A tryptophan sits in the middle of this binding site, on a helix of the UPF0319 protein VC_A0026 from Vibrio cholerae serotype O1. Hydrophobic side chains surround it, and strands and loops bearing charged residues lie to one side. The binder is a three-helix miniprotein of 69 residues.

Target sequence: KVTMEIPDTIDLLVVNGSSPKLSGGFFDATKKLELEDGEQQIVFRYSPYFSQGNDRIIIDSEVVIATFDAANQELRFDMPKYRDAPQATKAIKTMQWQLLDQQGKAVELRQDRLIKEGMQIGRNFEFETAEYNKKGGVAALTSSMAVQPIAQQEISNATAMAAAEEMLHFWYNKADAETKARFKAFVNQQ

Starting binder: NSKELRKLFFYQYILFRDFMKKNGGSGPFMEQLEALQKAALEDPDNMENIMKQFLRLMRRYLRRRRFRQ

All structures and effects of sequence changes are inferred from computed predictions rather than measured. Each mutant is compared with the baseline, the best design up to that point.

## Mutant 1

D18E and R64Y alter binder Asp18, which forms a salt bridge with target Arg182, and Arg64, whose backbone hydrogen-bonds to target Arg56. The pair is predicted to be tolerated, leaving the baseline unchanged. Both bonds survive, which may explain the tie, and Tyr64 adds a hydrogen bond to target Asp55.

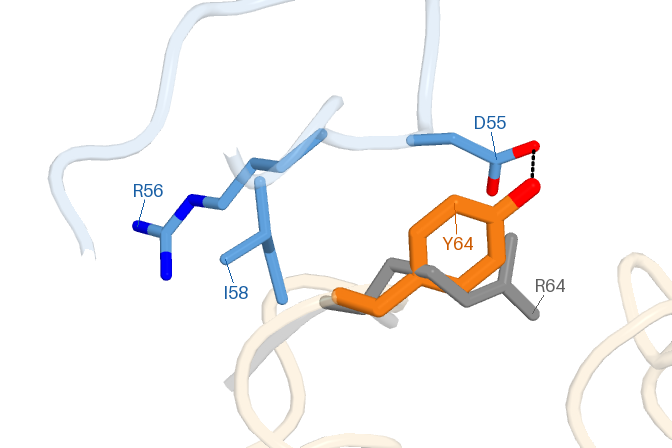
R64Y, with the old side chain gray, the new one orange, and target Asp55, Arg56 and Ile58 blue. Dashes in these pictures mark polar contacts in a single prediction; the text counts only contacts that most of the models share.

## Mutant 2

In the binder's tail, R66Q replaces an arginine touching target Ser51 and Arg56, and F67A removes a ring from target Phe170 and Lys174. Predicted binding is about the same. Both new residues contact target Arg56, suggesting an adaptable tail.

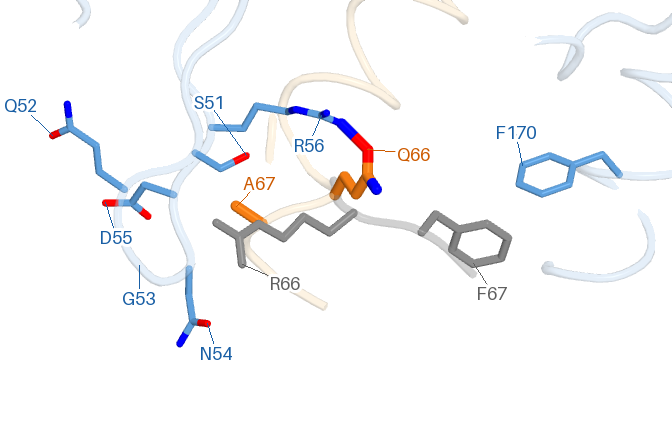
R66Q and F67A with target Ser51 through Arg56 and Phe170.

## Mutant 3

D18A, F19I, R60D and R65K replace a ring on target Trp171 and the salt-bridge partners of target Arg182, Asp60 and Asp55. The modelled interaction gets weaker. Lys65 keeps its bridge, but Ala18 and binder Asp60 form none, and the latter lies near target Asp11. Charge reversal beside these acidic residues is a plausible cause, though it is not isolated.

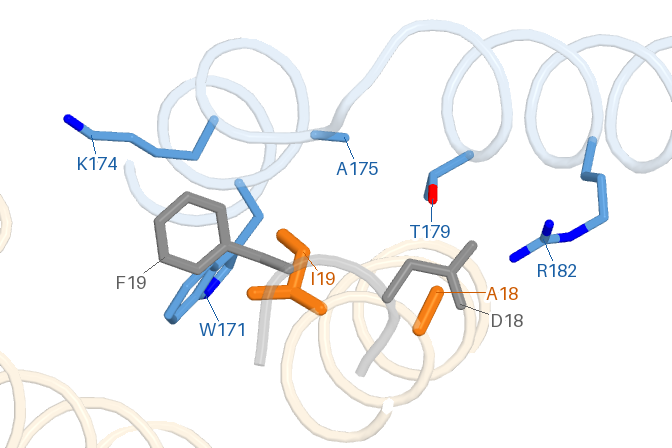
F19I and D18A with target Trp171, Thr179 and Arg182.

## Mutant 4

R59K exchanges a binder arginine resting on target Phe26. The change is predicted to be neutral. Lysine keeps that contact despite nearby target Lys31, probably because it offers a similar hydrocarbon stem.

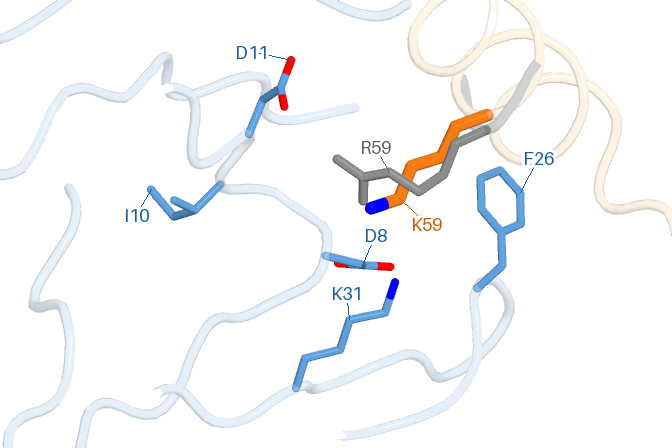
R59K with target Phe26 and Lys31.

## Mutant 5

F19I, R60K, R64Y and R66G alter contacts with target Trp171, Asp60, Arg56 and Ser51, respectively. Together they are predicted to be tolerated. Gly66 gives up most of its contact, but Lys60 retains the salt bridge to target Asp60, consistent with a preference for positive charge here.

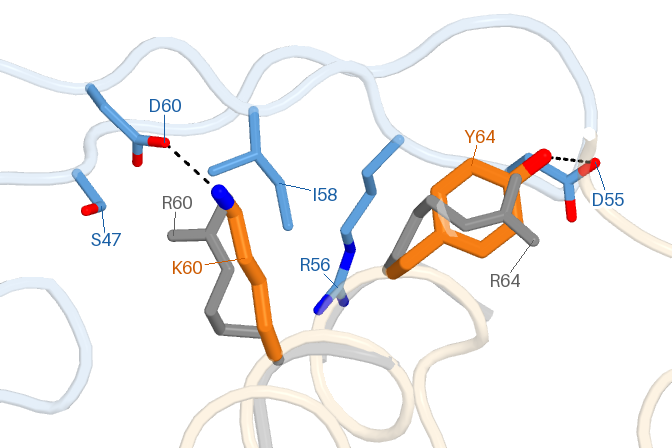
R64Y and R60K with target Asp55, Ile58 and Asp60.

## Mutant 6

Y11W enlarges a ring lying against target Leu168, Phe183, Phe186 and Val187, while K52L replaces the polar partner of target Ser19 and Glu126. The modelled interaction holds steady. Trp11 touches the same four residues, so this patch apparently accepts either aromatic. Leu52 forfeits both polar bonds.

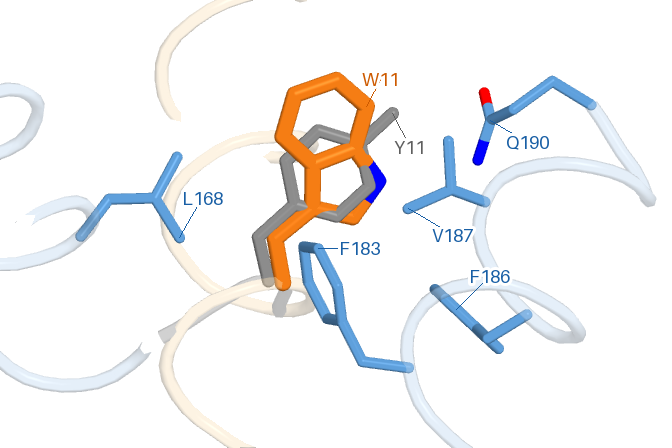
Y11W with target Leu168, Phe183, Phe186 and Val187.

## Mutant 7

L15W, D18S, F19R and N49E come together. Binder Leu15 and Phe19 contact target Trp171, Asp18 pairs with target Arg182, and Asn49 bonds to the target backbone at Gly122 and Arg123. This mutant is predicted to bind far more weakly. It cannot be placed reliably, so its contacts are unknown. Extra bulk and charge around target Trp171 are one possible cause.

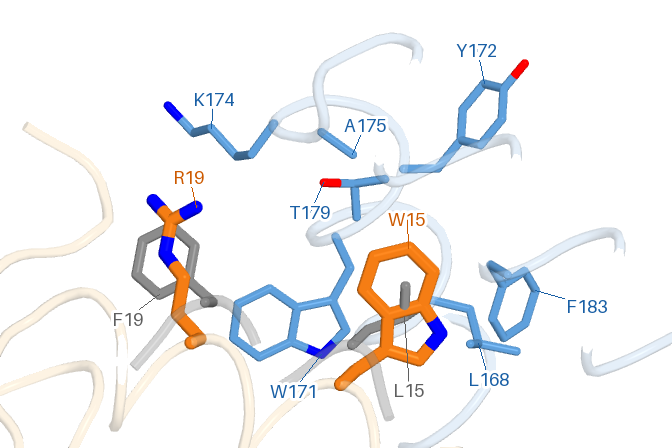
L15W and F19R with target Trp171, Tyr172 and Phe183.

## Mutant 8

R64Y now appears alone, at a position bonded only through its backbone to target Arg56. Predicted binding hardly moves. Tyrosine keeps that bond and again reaches target Asp55, so the added side-chain contacts seem to bring little net benefit.

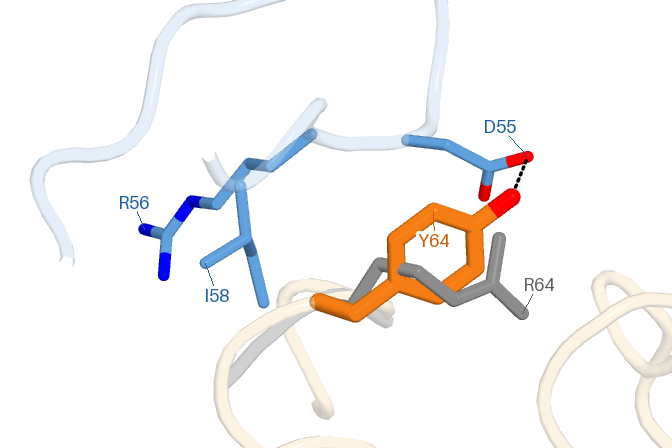
R64Y with target Asp55, Arg56 and Ile58.

## Mutant 9

E4K, N46D and L62M accompany R64Y. Binder Glu4 touches target Met161, Asn46 grazes target Asn124, and Leu62 meets target Phe27, Phe170 and Trp171. The set is predicted to be tolerated. Lys4 gains a salt bridge to target Glu165 and Met62 adds target Phe26, perhaps offset by packing lost along the binder's first helix.

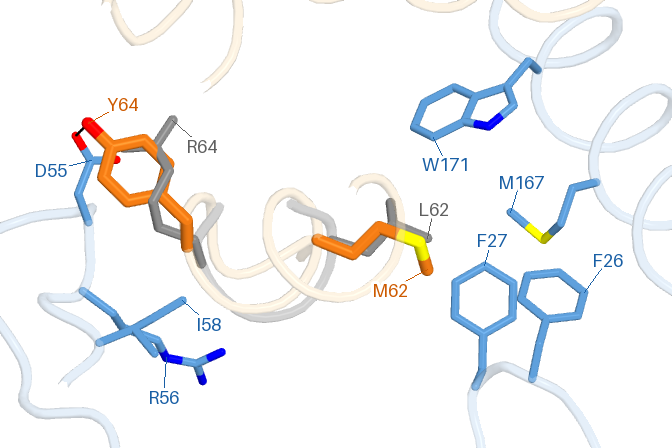
L62M and R64Y with target Phe26, Phe27, Asp55 and Trp171.

## Mutant 10

R65K changes the salt-bridge partner of target Asp55, and R68M changes a tail residue with no lasting contact. The modelled interaction gets slightly stronger, and this becomes the baseline. Lys65 keeps the bridge, while Met68 lies against target Phe26 and Phe27 and bonds through its backbone to target Arg56. Covering those rings may help, although neither change is tested alone.

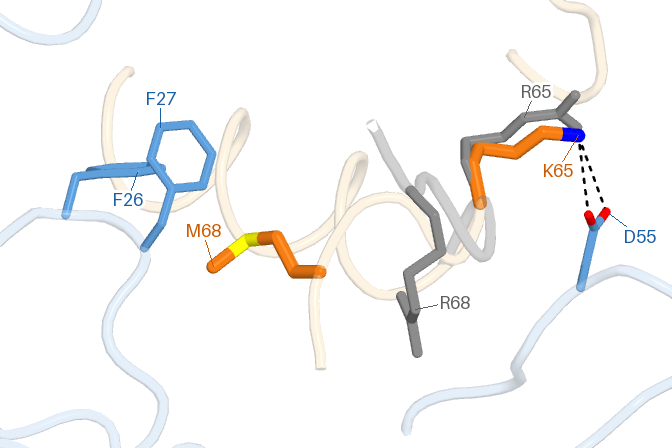
R68M and R65K with target Phe26, Phe27 and Asp55, the old binder overlaid on the new pose.

## Mutant 11

Q12N shortens a binder amide that hydrogen-bonds to the backbone of target Ala164 and Leu168. The change is predicted to be advantageous and is carried forward. Asn12 keeps both bonds, and no new contact explains the gain. A shorter side chain may sacrifice less flexibility in making them.

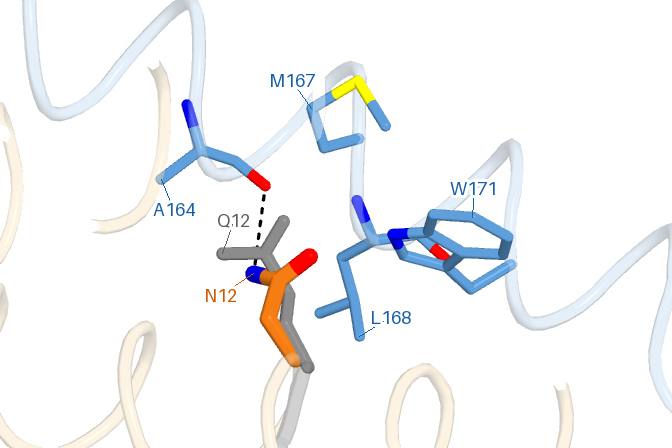
Q12N with target Ala164, Met167 and Leu168.

## Mutant 12

I14M and L15I alter binder Ile14, on target Phe186, and Leu15, among target Trp171, Tyr172 and Phe183. Weaker binding is predicted. Met14 touches more residues and Ile15 keeps its partners, so their contacts give no clear explanation. Isoleucine, branched nearer the backbone, may fit the aromatic cluster poorly, but Met14 could also be responsible.

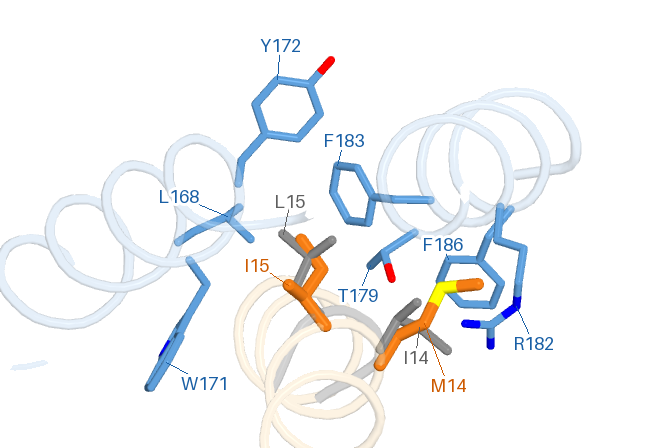
L15I and I14M with target Trp171, Tyr172, Phe183 and Phe186.

## Mutant 13

M58Q puts an amide where binder methionine touches target Met167 and Trp171. It is predicted to be tolerated, without gain. Gln58 hydrogen-bonds to that tryptophan, possibly compensating for its lost contact with Met167.

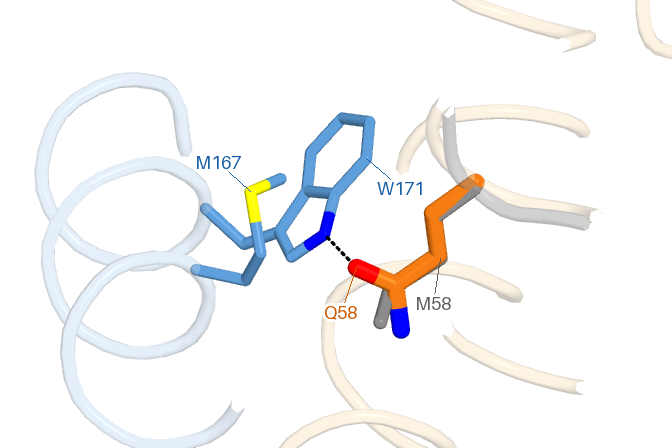
M58Q with target Met167 and Trp171.

## Mutant 14

Y11I replaces the ring spanning target Leu168, Phe183, Phe186 and Val187. This change is predicted to be damaging. Ile11 no longer reaches Val187. Since tryptophan is accepted here, the patch appears to need a large, flat side chain.

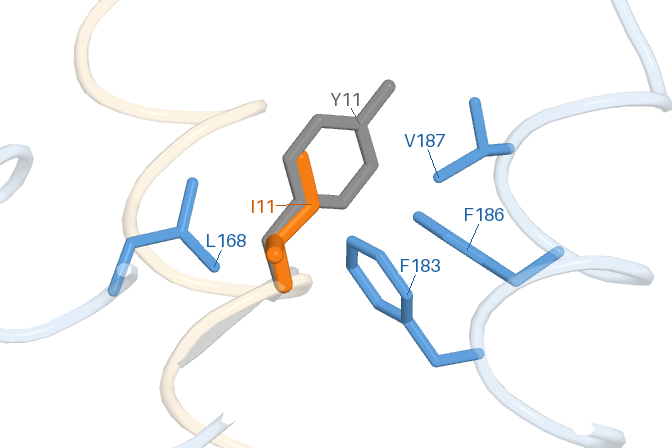
Y11I with target Leu168, Phe183, Phe186 and Val187.

## Mutant 15

F29Y and F67W alter binder Phe29, which has no stable contact, and Phe67, which now only brushes target Lys174. Modelled binding stays level. Tyr29 skims target Ile58 and Trp67 rests on target Lys174, contacts perhaps too peripheral to matter.

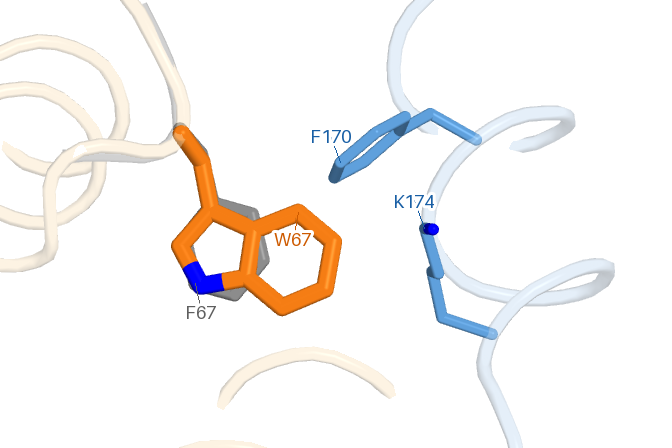
F67W with target Phe170 and Lys174.

## Mutant 16

R59K and R66G replace arginines that hydrogen-bond to target Phe26 and to the target segment around Asn54, respectively. The pair is predicted to be tolerated. Those bonds disappear, though Lys59 still touches Phe26. Water may readily replace such bonds.

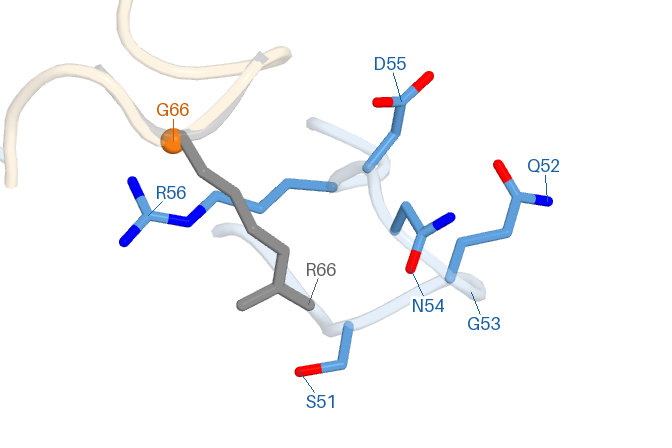
R66G with target Ser51 through Arg56.

## Mutant 17

K22N removes a lysine that forms salt bridges with target Asp176 and Glu178. Little changes in predicted binding. Asn22 merely grazes Asp176, so the bridges may be worth little, or their loss may be balanced by less repulsion from target Arg182.

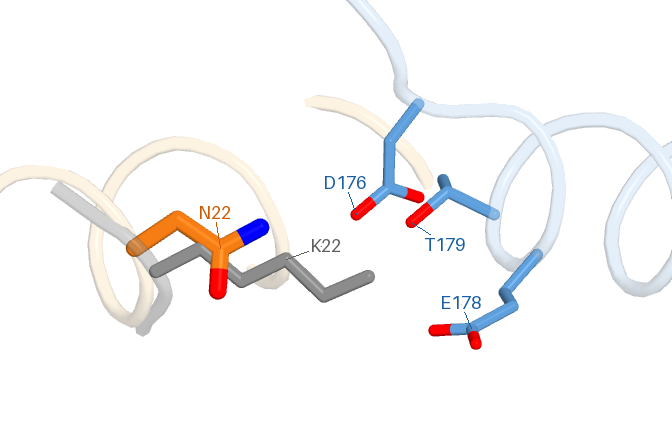
K22N with target Asp176, Glu178 and Thr179.

## Mutant 18

F19I, E48L, Q53N and F67W are combined. Binder Phe19 touches target Trp171 and Lys174, and Phe67 grazes that lysine. Binder Glu48 hydrogen-bonds to target Gln153, Ser156 and Asn157, and Gln53 to target Gly122 and Arg123. The mutant is predicted to bind more tightly and becomes the baseline.

Leu48 lies against target Ser156 and Asn157, Asn53 keeps the bond to target Arg123, and Ile19 and Trp67 both touch target Trp171. F19I and F67W bring no gain in earlier combinations, which hints at Leu48 or Asn53, but the two could also cooperate around the target's tryptophan.

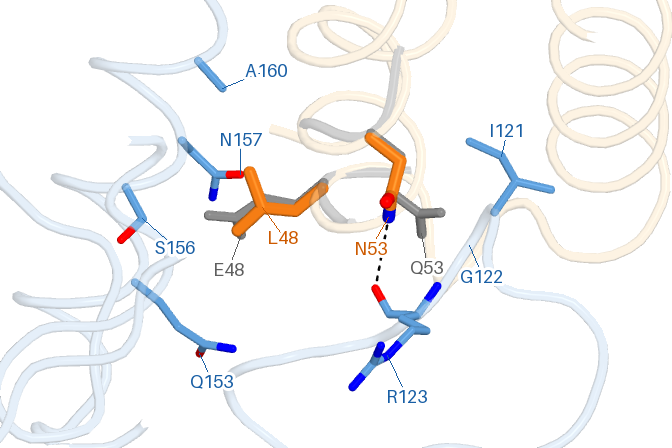
E48L and Q53N with target Gly122, Arg123, Ser156 and Asn157.

## Mutant 19

D18A, L41K, R59K and L62A alter, respectively, the partner of target Arg182, a leucine without stable contact, the arginine on target Phe26, and a leucine among target Phe27, Met167, Phe170 and Trp171. The modelled interaction is about as strong, and the baseline stands. Ala18 loses the salt bridge and Ala62 touches only target Phe170. The contacts do not explain why these losses cost so little.

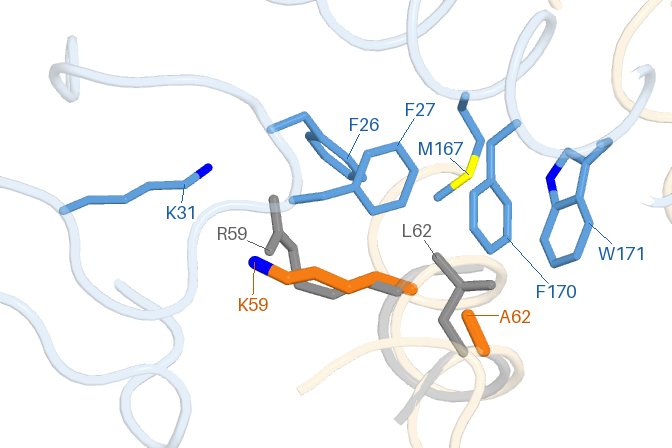
L62A and R59K with target Phe26, Phe27, Phe170 and Trp171.

## The resulting design

Mutant 18 is the best overall and is predicted to bind far more tightly than the start. It carries Q12N, F19I, E48L, Q53N, R65K, F67W and R68M.

Final binder: NSKELRKLFFYNYILFRDIMKKNGGSGPFMEQLEALQKAALEDPDNMLNIMKNFLRLMRRYLRRKRWMQ

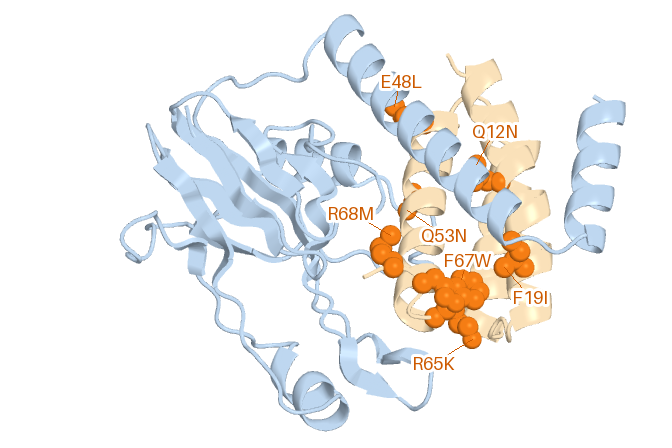
The final complex, with the target pale blue, the binder pale orange and changed side chains as orange spheres.

The predictions favor a hydrophobic first helix laid across target Leu168, Trp171, Phe183 and Phe186. On the binder, this means a large aromatic at 11, asparagine at 12 to bond to the target backbone, and Ile14 with Leu15. A positive residue at 60 suits target Asp60. Ile19, Leu48, Asn53 and Trp67 are favored as a group, and Met68 with Lys65 more modestly. Binder positions 18, 22, 58, 59, 62, 64 and 66 accept substitutions with little predicted effect.

The predictions argue against shrinking position 11 to isoleucine. Less certainly, because these changes come in groups, they also argue against Met14 with Ile15, an acid at 60, and tryptophan at 15 together with arginine at 19.